# Editing a minibinder against nitrogen regulatory protein P-II 1

Target sequence: MKLITAVIQPTRLDEVSAALAEAGFTGLTITEVKGHGAQAGRTEYYRGTAYTVEFRTKIRIELLVGDGRLDDALAVITRAAKTGEIGDGKVWVTDVVETIRVRTGETGESAI

Starting binder: GVEEYEELAKYKFSQLMSGDYVYKRGEPDGDNYYFIFWDRREKREVILVLNKKGNVVRLLRPIRQ

Co-folded model of the target and the binder:
């Protein structure tokens, strides 16, 4: 079992979620987050005055997948989230020791 | 327009920033609305940027000096 975590541009959420659903991945959790990443401290000019970008709004999505579906899910997410611009975000993967479906008590891959 | 989002901007700003701020004005620029707040303690403007759907895009803080 793996947990995929992706931080993406908010404008890409609809396309990412639709692409994941089409590929058979349906259990997303979605959180609005404040991004202070590589673009932190970027100068922006507004009416002749220089400003630092303190943060940008991003979307964090989380998806549980079986080991055999990991590469497919990563490909779907990265293709759908990409704009080619700085700030497209990051995706990372963590091991999941145990998954339990609350309704049924099913564990492991049966729980997703 | 921008005026319909002023109360929303004030609310969202208060959830993001603590301190002694005074709302000054909102104005459109490109695809976004810029809401200017005055930091009475630091004597500087801070800008909350919303898109035309009212979602926070970014927060701008003046460069020191």
């Amino acid at each position: 079992m793996k947990l995929i975590t992706a931080v993406i541009q908010p404008t890409r959420l609809d396309e990412v979620s639709a692409a994941l659903a089409e590929a058979g991945f349906t259990g997303l959790t979605i959180t609005e987050v404040k991004g202070h990443g590589a673009q932190a401290g970027r100068t922006e000019y507004y009416r002749g005055t220089a400003y630092t970008v303190e943060f940008r709004t991003k979307i964090r999505i989380e998806l549980l997948v079986g080991d055999g579906r990991l590469d497919d899910a990563l490909a779907v997410i990265t293709r759908a989230a990409k704009t080619g611009e700085i700030g497209d975000g990051k995706v990372w993967v963590t091991d999941v020791v145990e998954t339990i479906r609350v309704r049924t008590g099913e564990t492991g891959e049966s729980a997703i | 327009g921008v005026e319909e989002y002023e109360e929303l901007a004030k609310y969202k700003f208060s959830q993001l920033m603590s301190g002694d701020y005074v709302y000054k004005r909102g104005e459109p620029d490109g695809d976004n609305y810029y809401f200017i707040f005055w930091d009475r303690r630091e004597k500087r403007e801070v800008i909350l940027v919303l898109n035309k759907k009212g979602n926070v895009v970014r927060l701008l803080r003046p460069i020191r000096q």

All structures and binding effects here come from computation rather than measurement.

## Trial 1: p.Val57Leu and p.Ile63Lys

What happens with leucine in the binder's fourth strand and lysine in the following loop?

Prediction: The modelled interaction gets far stronger. The starting design has no reliable placement, but now Leu57 and Lys63 form backbone hydrogen bonds with target Thr57 and Ala50, respectively. Lys63 also hydrogen-bonds to target Thr43 and rests against Tyr51. Either edit or both could be responsible, and the pair becomes the current lead.

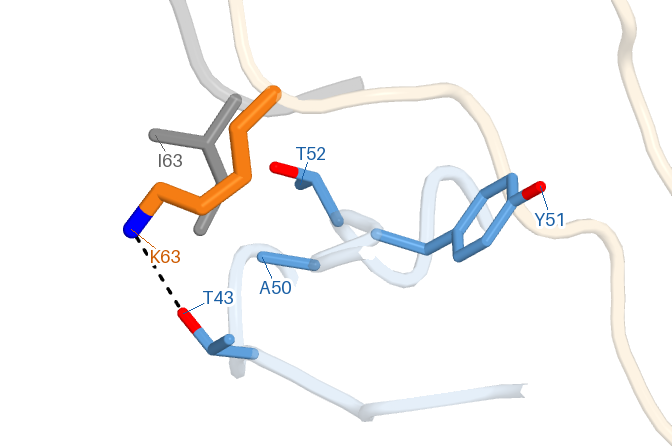
p.Ile63Lys near target Thr43, Ala50 and Tyr51, with the old side chain gray, the new one orange and target residues blue. Here and below, any dashes link polar atoms that lie close in one sampled model; a bond that most other predictions lack is treated as absent in the text.

## Trial 2: p.Asn51Trp and p.Asn55Arg

How do larger side chains fare in the third and fourth strands?

Prediction: The modelled interface improves. Both asparagines only graze a target helix. Trp51 now lies against its Thr11, while Arg55 meets Pro10 and Leu13, hydrogen-bonds to Pro10's backbone and forms a salt bridge with Asp14. Extra reach plausibly helps, and both edits carry forward.

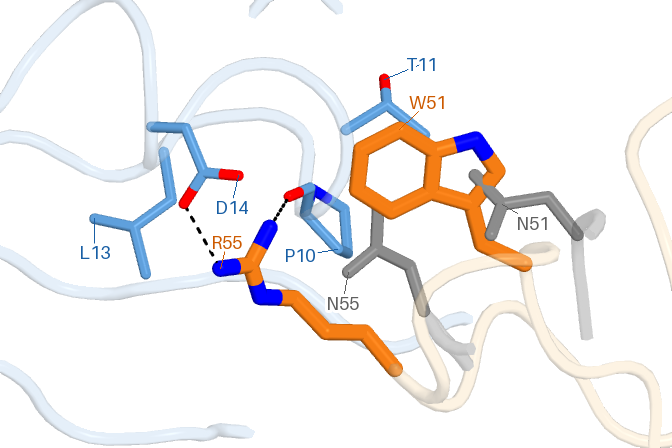
p.Asn55Arg and p.Asn51Trp beside target Pro10, Thr11, Leu13 and Asp14.

## Trial 3: p.Trp51Thr and p.Arg55Tyr

What about threonine and tyrosine at those positions?

Prediction: This pair is predicted to weaken binding. Little Thr51 hardly reaches target Thr11. Tyr55 touches target Leu13 and hydrogen-bonds to Asp14, but lacks arginine's charge pairing and its bond to Pro10. The current lead stands.

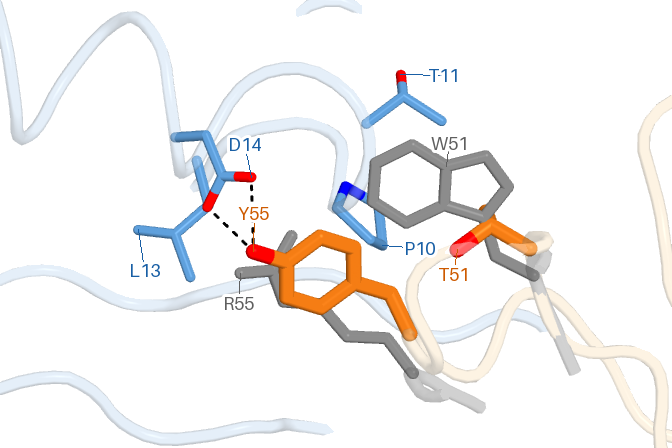
p.Arg55Tyr and p.Trp51Thr beside target Pro10, Thr11, Leu13 and Asp14.

## Trial 4: p.Tyr34Ser and p.Leu57Gln

What do polar replacements in the second and fourth strands do?

Prediction: The modelled interface deteriorates sharply, leaving no dependable pose. In the current lead, Tyr34 rests against target Tyr46 and Leu57 against Pro10. Removing an aromatic ring or making a greasy contact polar could each be costly. Neither edit stays.

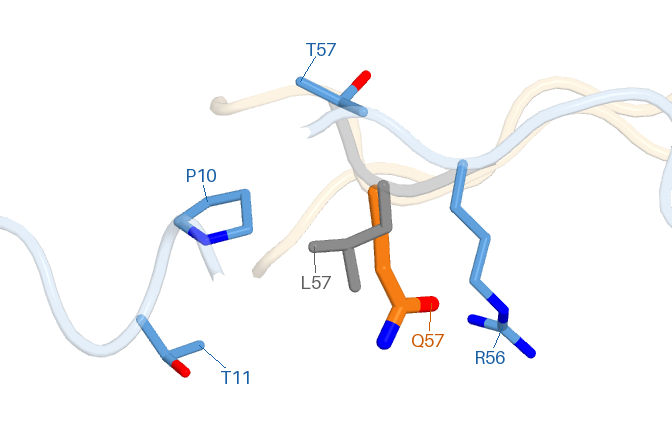
p.Leu57Gln near target Pro10 and Thr57.

## Trial 5: p.Leu16Trp and p.Arg61Tyr

How do aromatics fare in the first helix and fourth strand?

Prediction: Predicted binding is weaker. Trp16 retains leucine's contacts with target Lys34 and Phe55 and adds Glu32. Tyr61 keeps the backbone bond to target Thr52 but trades a salt bridge with Glu54 for simple packing. Bulk or lost charge pairing may be the cost, and both edits are dropped.

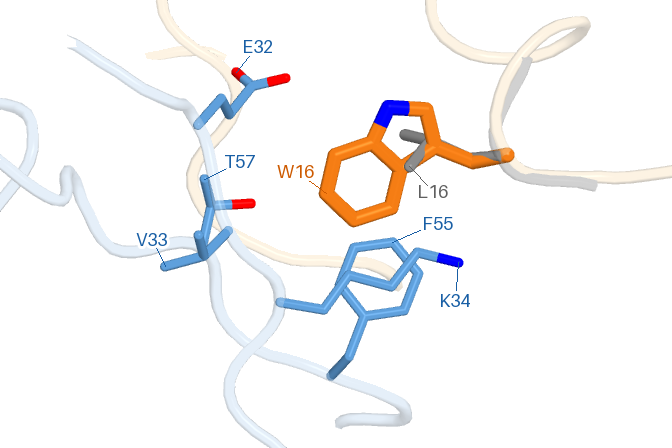
p.Leu16Trp beside target Glu32, Lys34 and Phe55.

## Trial 6: p.Met17Tyr and p.Pro62Val

What follows from tyrosine in a loop and valine in the fourth strand?

Prediction: The modelled interaction gets much weaker, and the binder shifts. Met17 skims target Glu54 and Phe55, whereas Tyr17 skims Thr11. Pro62 leans on target Tyr51, but Val62 finds no lasting partner. Binder Leu16 and Ile47 also lose packing, so the damage is hard to assign. The pair is discarded.

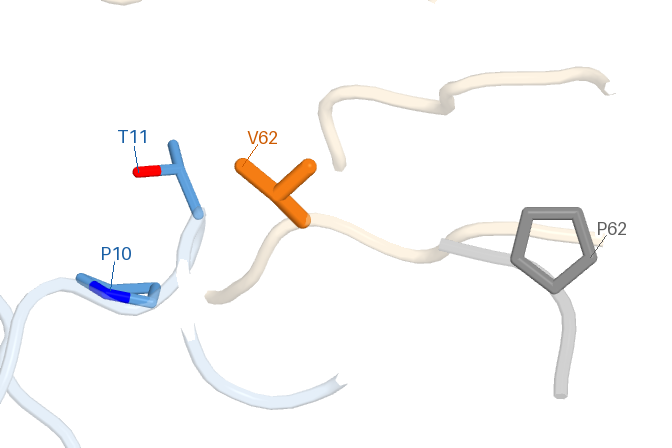
p.Pro62Val with target Pro10 and Thr11, the old binder overlaid on the new pose.

## Trial 7: p.Leu16Arg and p.Leu57Gly

What if these leucines become arginine and glycine?

Prediction: Predicted binding is far weaker, with no trustworthy placement. Arginine brings positive charge where Leu16 meets target Lys34 and Phe55. Glycine removes the side chain covering target Pro10 and may loosen the strand. Either could explain the result, and both leucines remain.

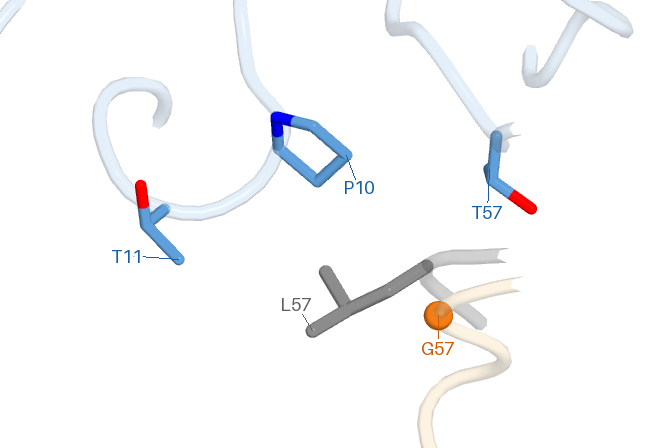
p.Leu57Gly near target Pro10 and Thr57.

## Trial 8: p.Trp51Asp and p.Pro62Leu

How do aspartate and leucine do in the third and fourth strands?

Prediction: The modelled interface deteriorates. Leu62 touches target Tyr51 as proline does, but Asp51 largely gives up tryptophan's contact with target Thr11. This echoes Thr51 and hints that size matters here, though neither variant is tested alone. The current lead holds.

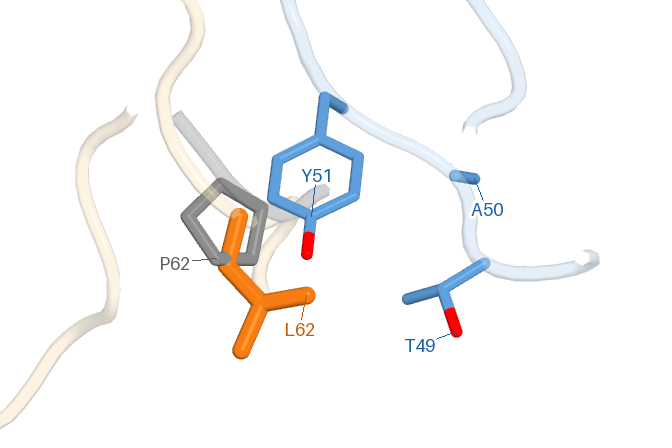
p.Pro62Leu beside target Thr49, Ala50 and Tyr51.

## Trial 9: p.Leu16Glu

What does a negative charge in the first helix do?

Prediction: The modelled interaction is essentially unchanged. Glu16 preserves leucine's packing against target Lys34 and Phe55 and adds a salt bridge to Lys34. The cost of taking a charge partly out of water may offset that gain. Leu16 stays.

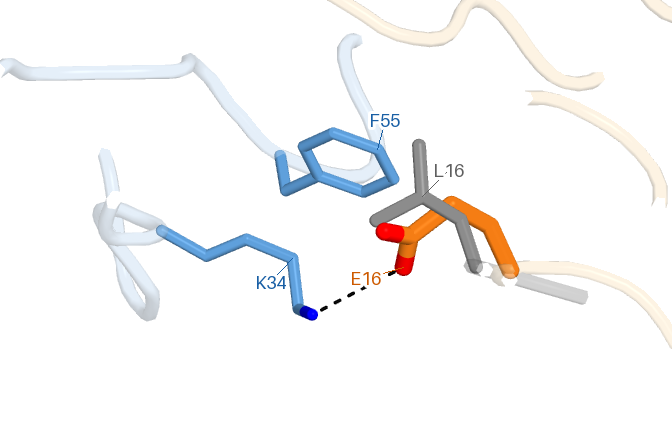
p.Leu16Glu beside target Lys34 and Phe55.

## Trial 10: p.Asp29Tyr and p.Leu59Val

What about tyrosine in the first strand and valine in the fourth?

Prediction: These edits are predicted to strengthen binding. Tyr29 keeps aspartate's contact with target Tyr46 and adds a hydrogen bond to Arg47's backbone. Val59 retains backbone bonds to target Glu54 and Phe55, although it now packs only against Phe55. Valine's preference for strands may contribute. Both join the current lead.

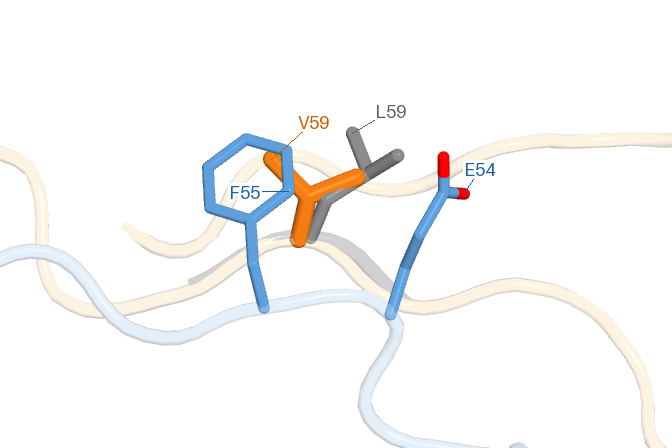
p.Leu59Val beside target Glu54 and Phe55.

## Trial 11: p.Leu16Arg and p.Glu27Ile

How does arginine in the first helix combine with isoleucine in the first strand?

Prediction: The modelled interaction gets much weaker. Arg16 pairs with target Glu32 but leaves Lys34, while binder Lys12 loses its own bridge to Glu32, suggesting competition. Ile27 forfeits glutamate's hydrogen bond to target Tyr46 and salt bridge with Arg47. Neither edit is kept.

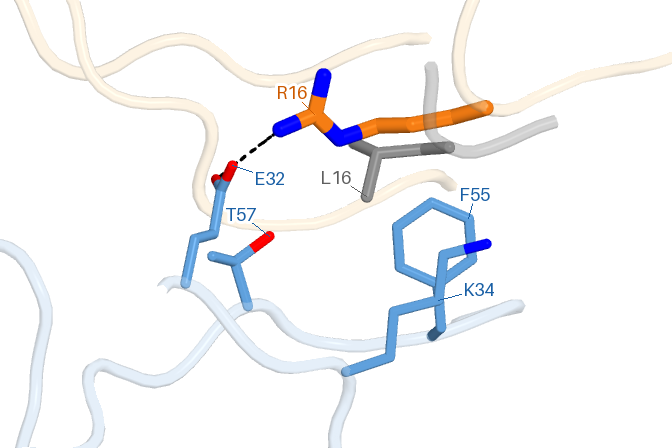
p.Leu16Arg near target Glu32, Lys34 and Phe55.

## Trial 12: p.Pro62Lys

What does lysine do at the end of the fourth strand?

Prediction: Predicted binding is stronger. Proline touches only target Tyr51, whereas the longer Lys62 also reaches Thr49. Elsewhere, binder Glu45 gains a hydrogen bond and packing with target Tyr51. Lys62 forms no salt bridge, so reach or a freer backbone may explain the gain. It enters the current lead.

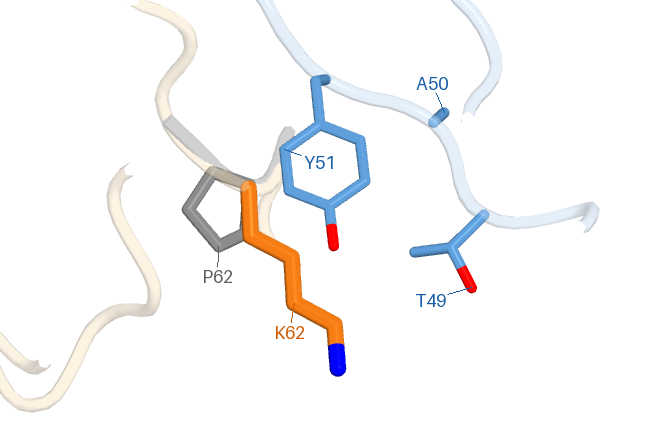
p.Pro62Lys beside target Thr49, Ala50 and Tyr51.

## Trial 13: p.Tyr29Asp and p.Lys62Ala

What happens when both of these side chains shrink?

Prediction: The modelled interface holds about steady. Asp29 keeps target Tyr46 but loses Arg47, and Ala62 keeps target Tyr51 but loses Thr49. Those extra contacts therefore look dispensable, casting doubt on them as reasons for the earlier gains. Tyr29 and Lys62 remain.

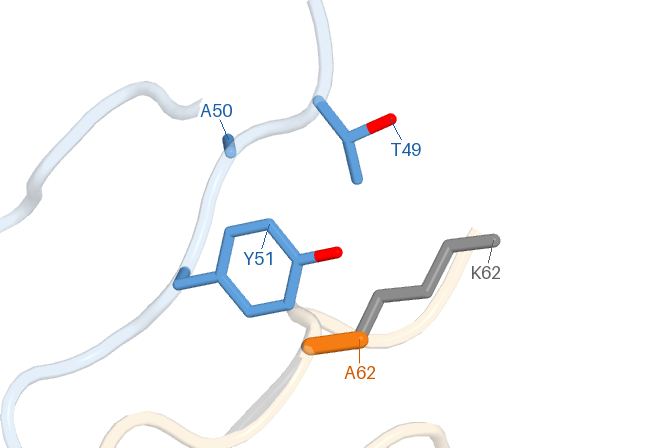
p.Lys62Ala beside target Thr49, Ala50 and Tyr51.

## Trial 14: p.Glu27Phe and p.Val56Phe

How does phenylalanine fare in the first and fourth strands?

Prediction: The pair is predicted to weaken binding greatly. Phe27 loses glutamate's polar bonds to target Tyr46 and Arg47. Val56 sits against target Thr57 and makes a backbone hydrogen bond to it, whereas Phe56 merely brushes the area, perhaps because its ring fits poorly. Both are set aside.

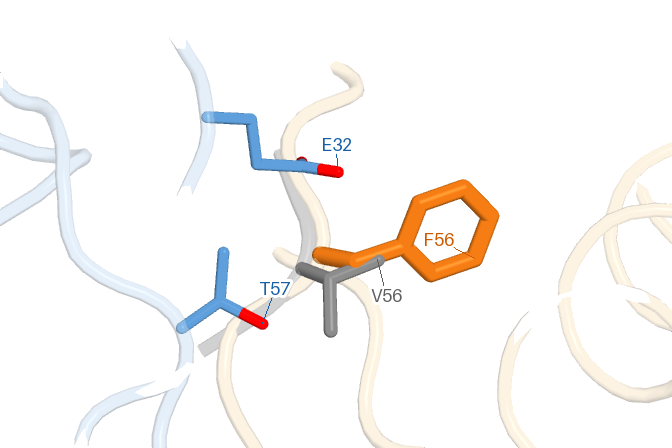
p.Val56Phe near target Glu32 and Thr57.

## Trial 15: p.Arg55Tyr

What does this fourth-strand tyrosine do alone?

Prediction: The modelled interaction gets weaker. Tyr55 still covers target Pro10 and Leu13, but the bond to Pro10's backbone and the salt bridge with Asp14 disappear. Binder Lys53 picks up Asp14, apparently without compensating. Arginine's polar tip seems to matter, and it stays.

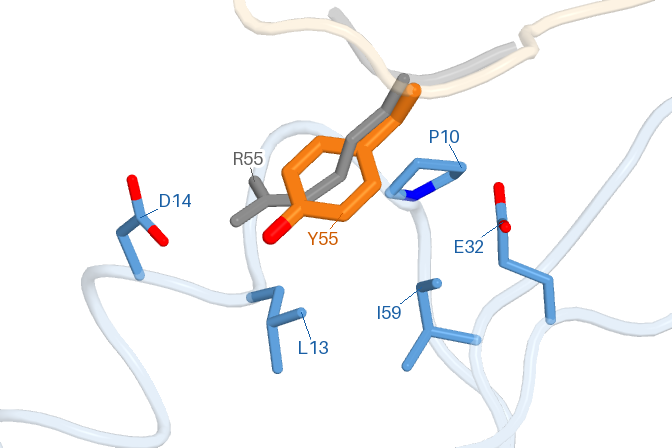
p.Arg55Tyr beside target Pro10, Leu13 and Asp14.

## Trial 16: p.Arg61Asn

What about a shorter, neutral residue in the fourth strand?

Prediction: Predicted binding is about the same. Asn61 preserves the backbone bond to target Thr52 and replaces the salt bridge to Glu54 with a hydrogen bond. A polar partner appears sufficient. Arg61 is retained.

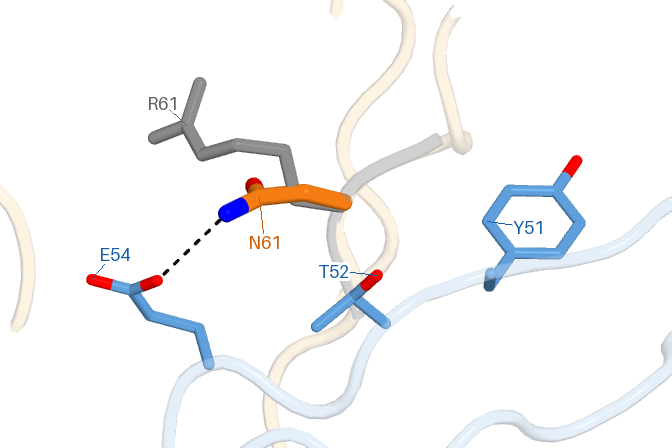
p.Arg61Asn near target Thr52 and Glu54.

## Trial 17: p.Glu45Gln

What does removing a charge from the third strand do?

Prediction: The modelled interface shows no clear change. Gln45 loses glutamate's packing against target Tyr51 but still hydrogen-bonds to it, which needs no charge. The current lead keeps Glu45.

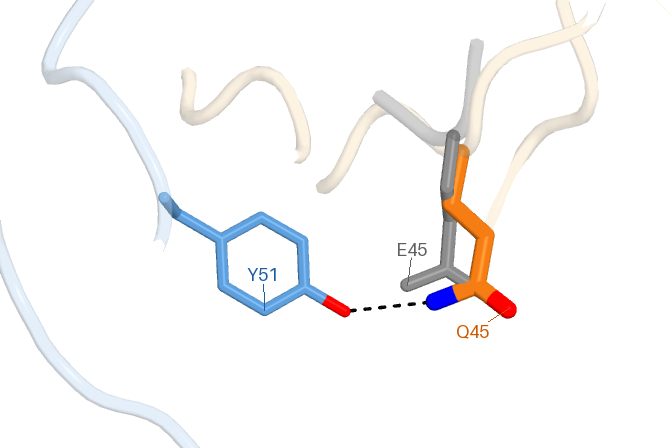
p.Glu45Gln beside target Tyr51.

## Trial 18: p.Glu27Lys and p.Lys62Arg

How do these basic replacements fare in the first and fourth strands?

Prediction: The modelled interaction stays roughly level. Arg62 touches target Thr49 and Tyr51 just as lysine does. Lys27 loses glutamate's bonds to target Tyr46 and Arg47, so losing them is unlikely to explain by itself the large drops with Ile27 and Phe27. Neither edit is adopted.

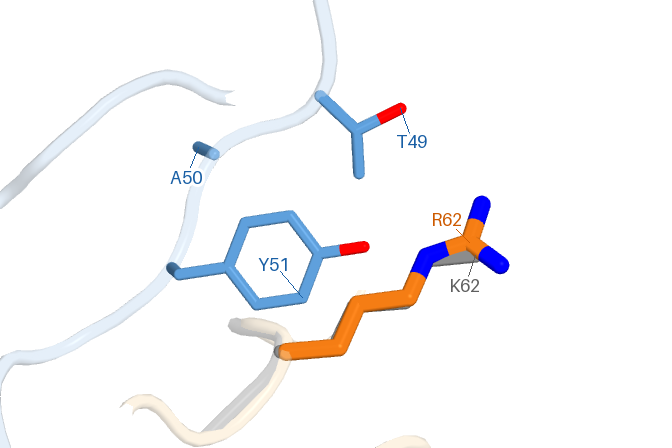
p.Lys62Arg beside target Thr49, Ala50 and Tyr51.

## The resulting design

The overall best comes from trial 12 and carries p.Asp29Tyr, p.Asn51Trp, p.Asn55Arg, p.Val57Leu, p.Leu59Val, p.Pro62Lys and p.Ile63Lys. Its predicted binding is far stronger than the starting design's, with a confidently modelled interface.

Final binder: GVEEYEELAKYKFSQLMSGDYVYKRGEPYGDNYYFIFWDRREKREVILVLWKKGRVLRVLRKKRQ

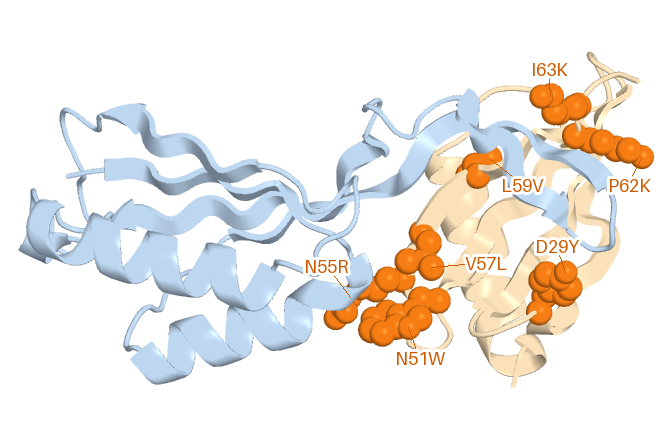
The whole complex, with the target pale blue, the binder pale orange and side chains differing from the start as orange spheres.

## What this target wants

The predictions favor a binder strand running along target Ala50 to Thr57, held by backbone hydrogen bonds from Val56, Leu57, Val59, Arg61 and Lys63. They favor compact hydrophobic side chains at binder positions 56, 57 and 59. Against the target's Pro10 to Asp14 helix, they favor Arg55, which combines packing with polar bonds, and probably a large residue at binder position 51. Binder Tyr34 and Ile47 supply nonpolar surface for target Tyr46.

Other binder positions look more forgiving: 16 accepts leucine or glutamate, 45 and 61 accept neutral amides, and 62 prefers lysine to proline while apparently tolerating alanine or arginine.

The predictions disfavor tyrosine at binder position 55. On evidence from paired edits only, they also caution against arginine or tryptophan at 16, hydrophobic residues at 27, serine at 34, small residues at 51, phenylalanine at 56, and glutamine or glycine at 57.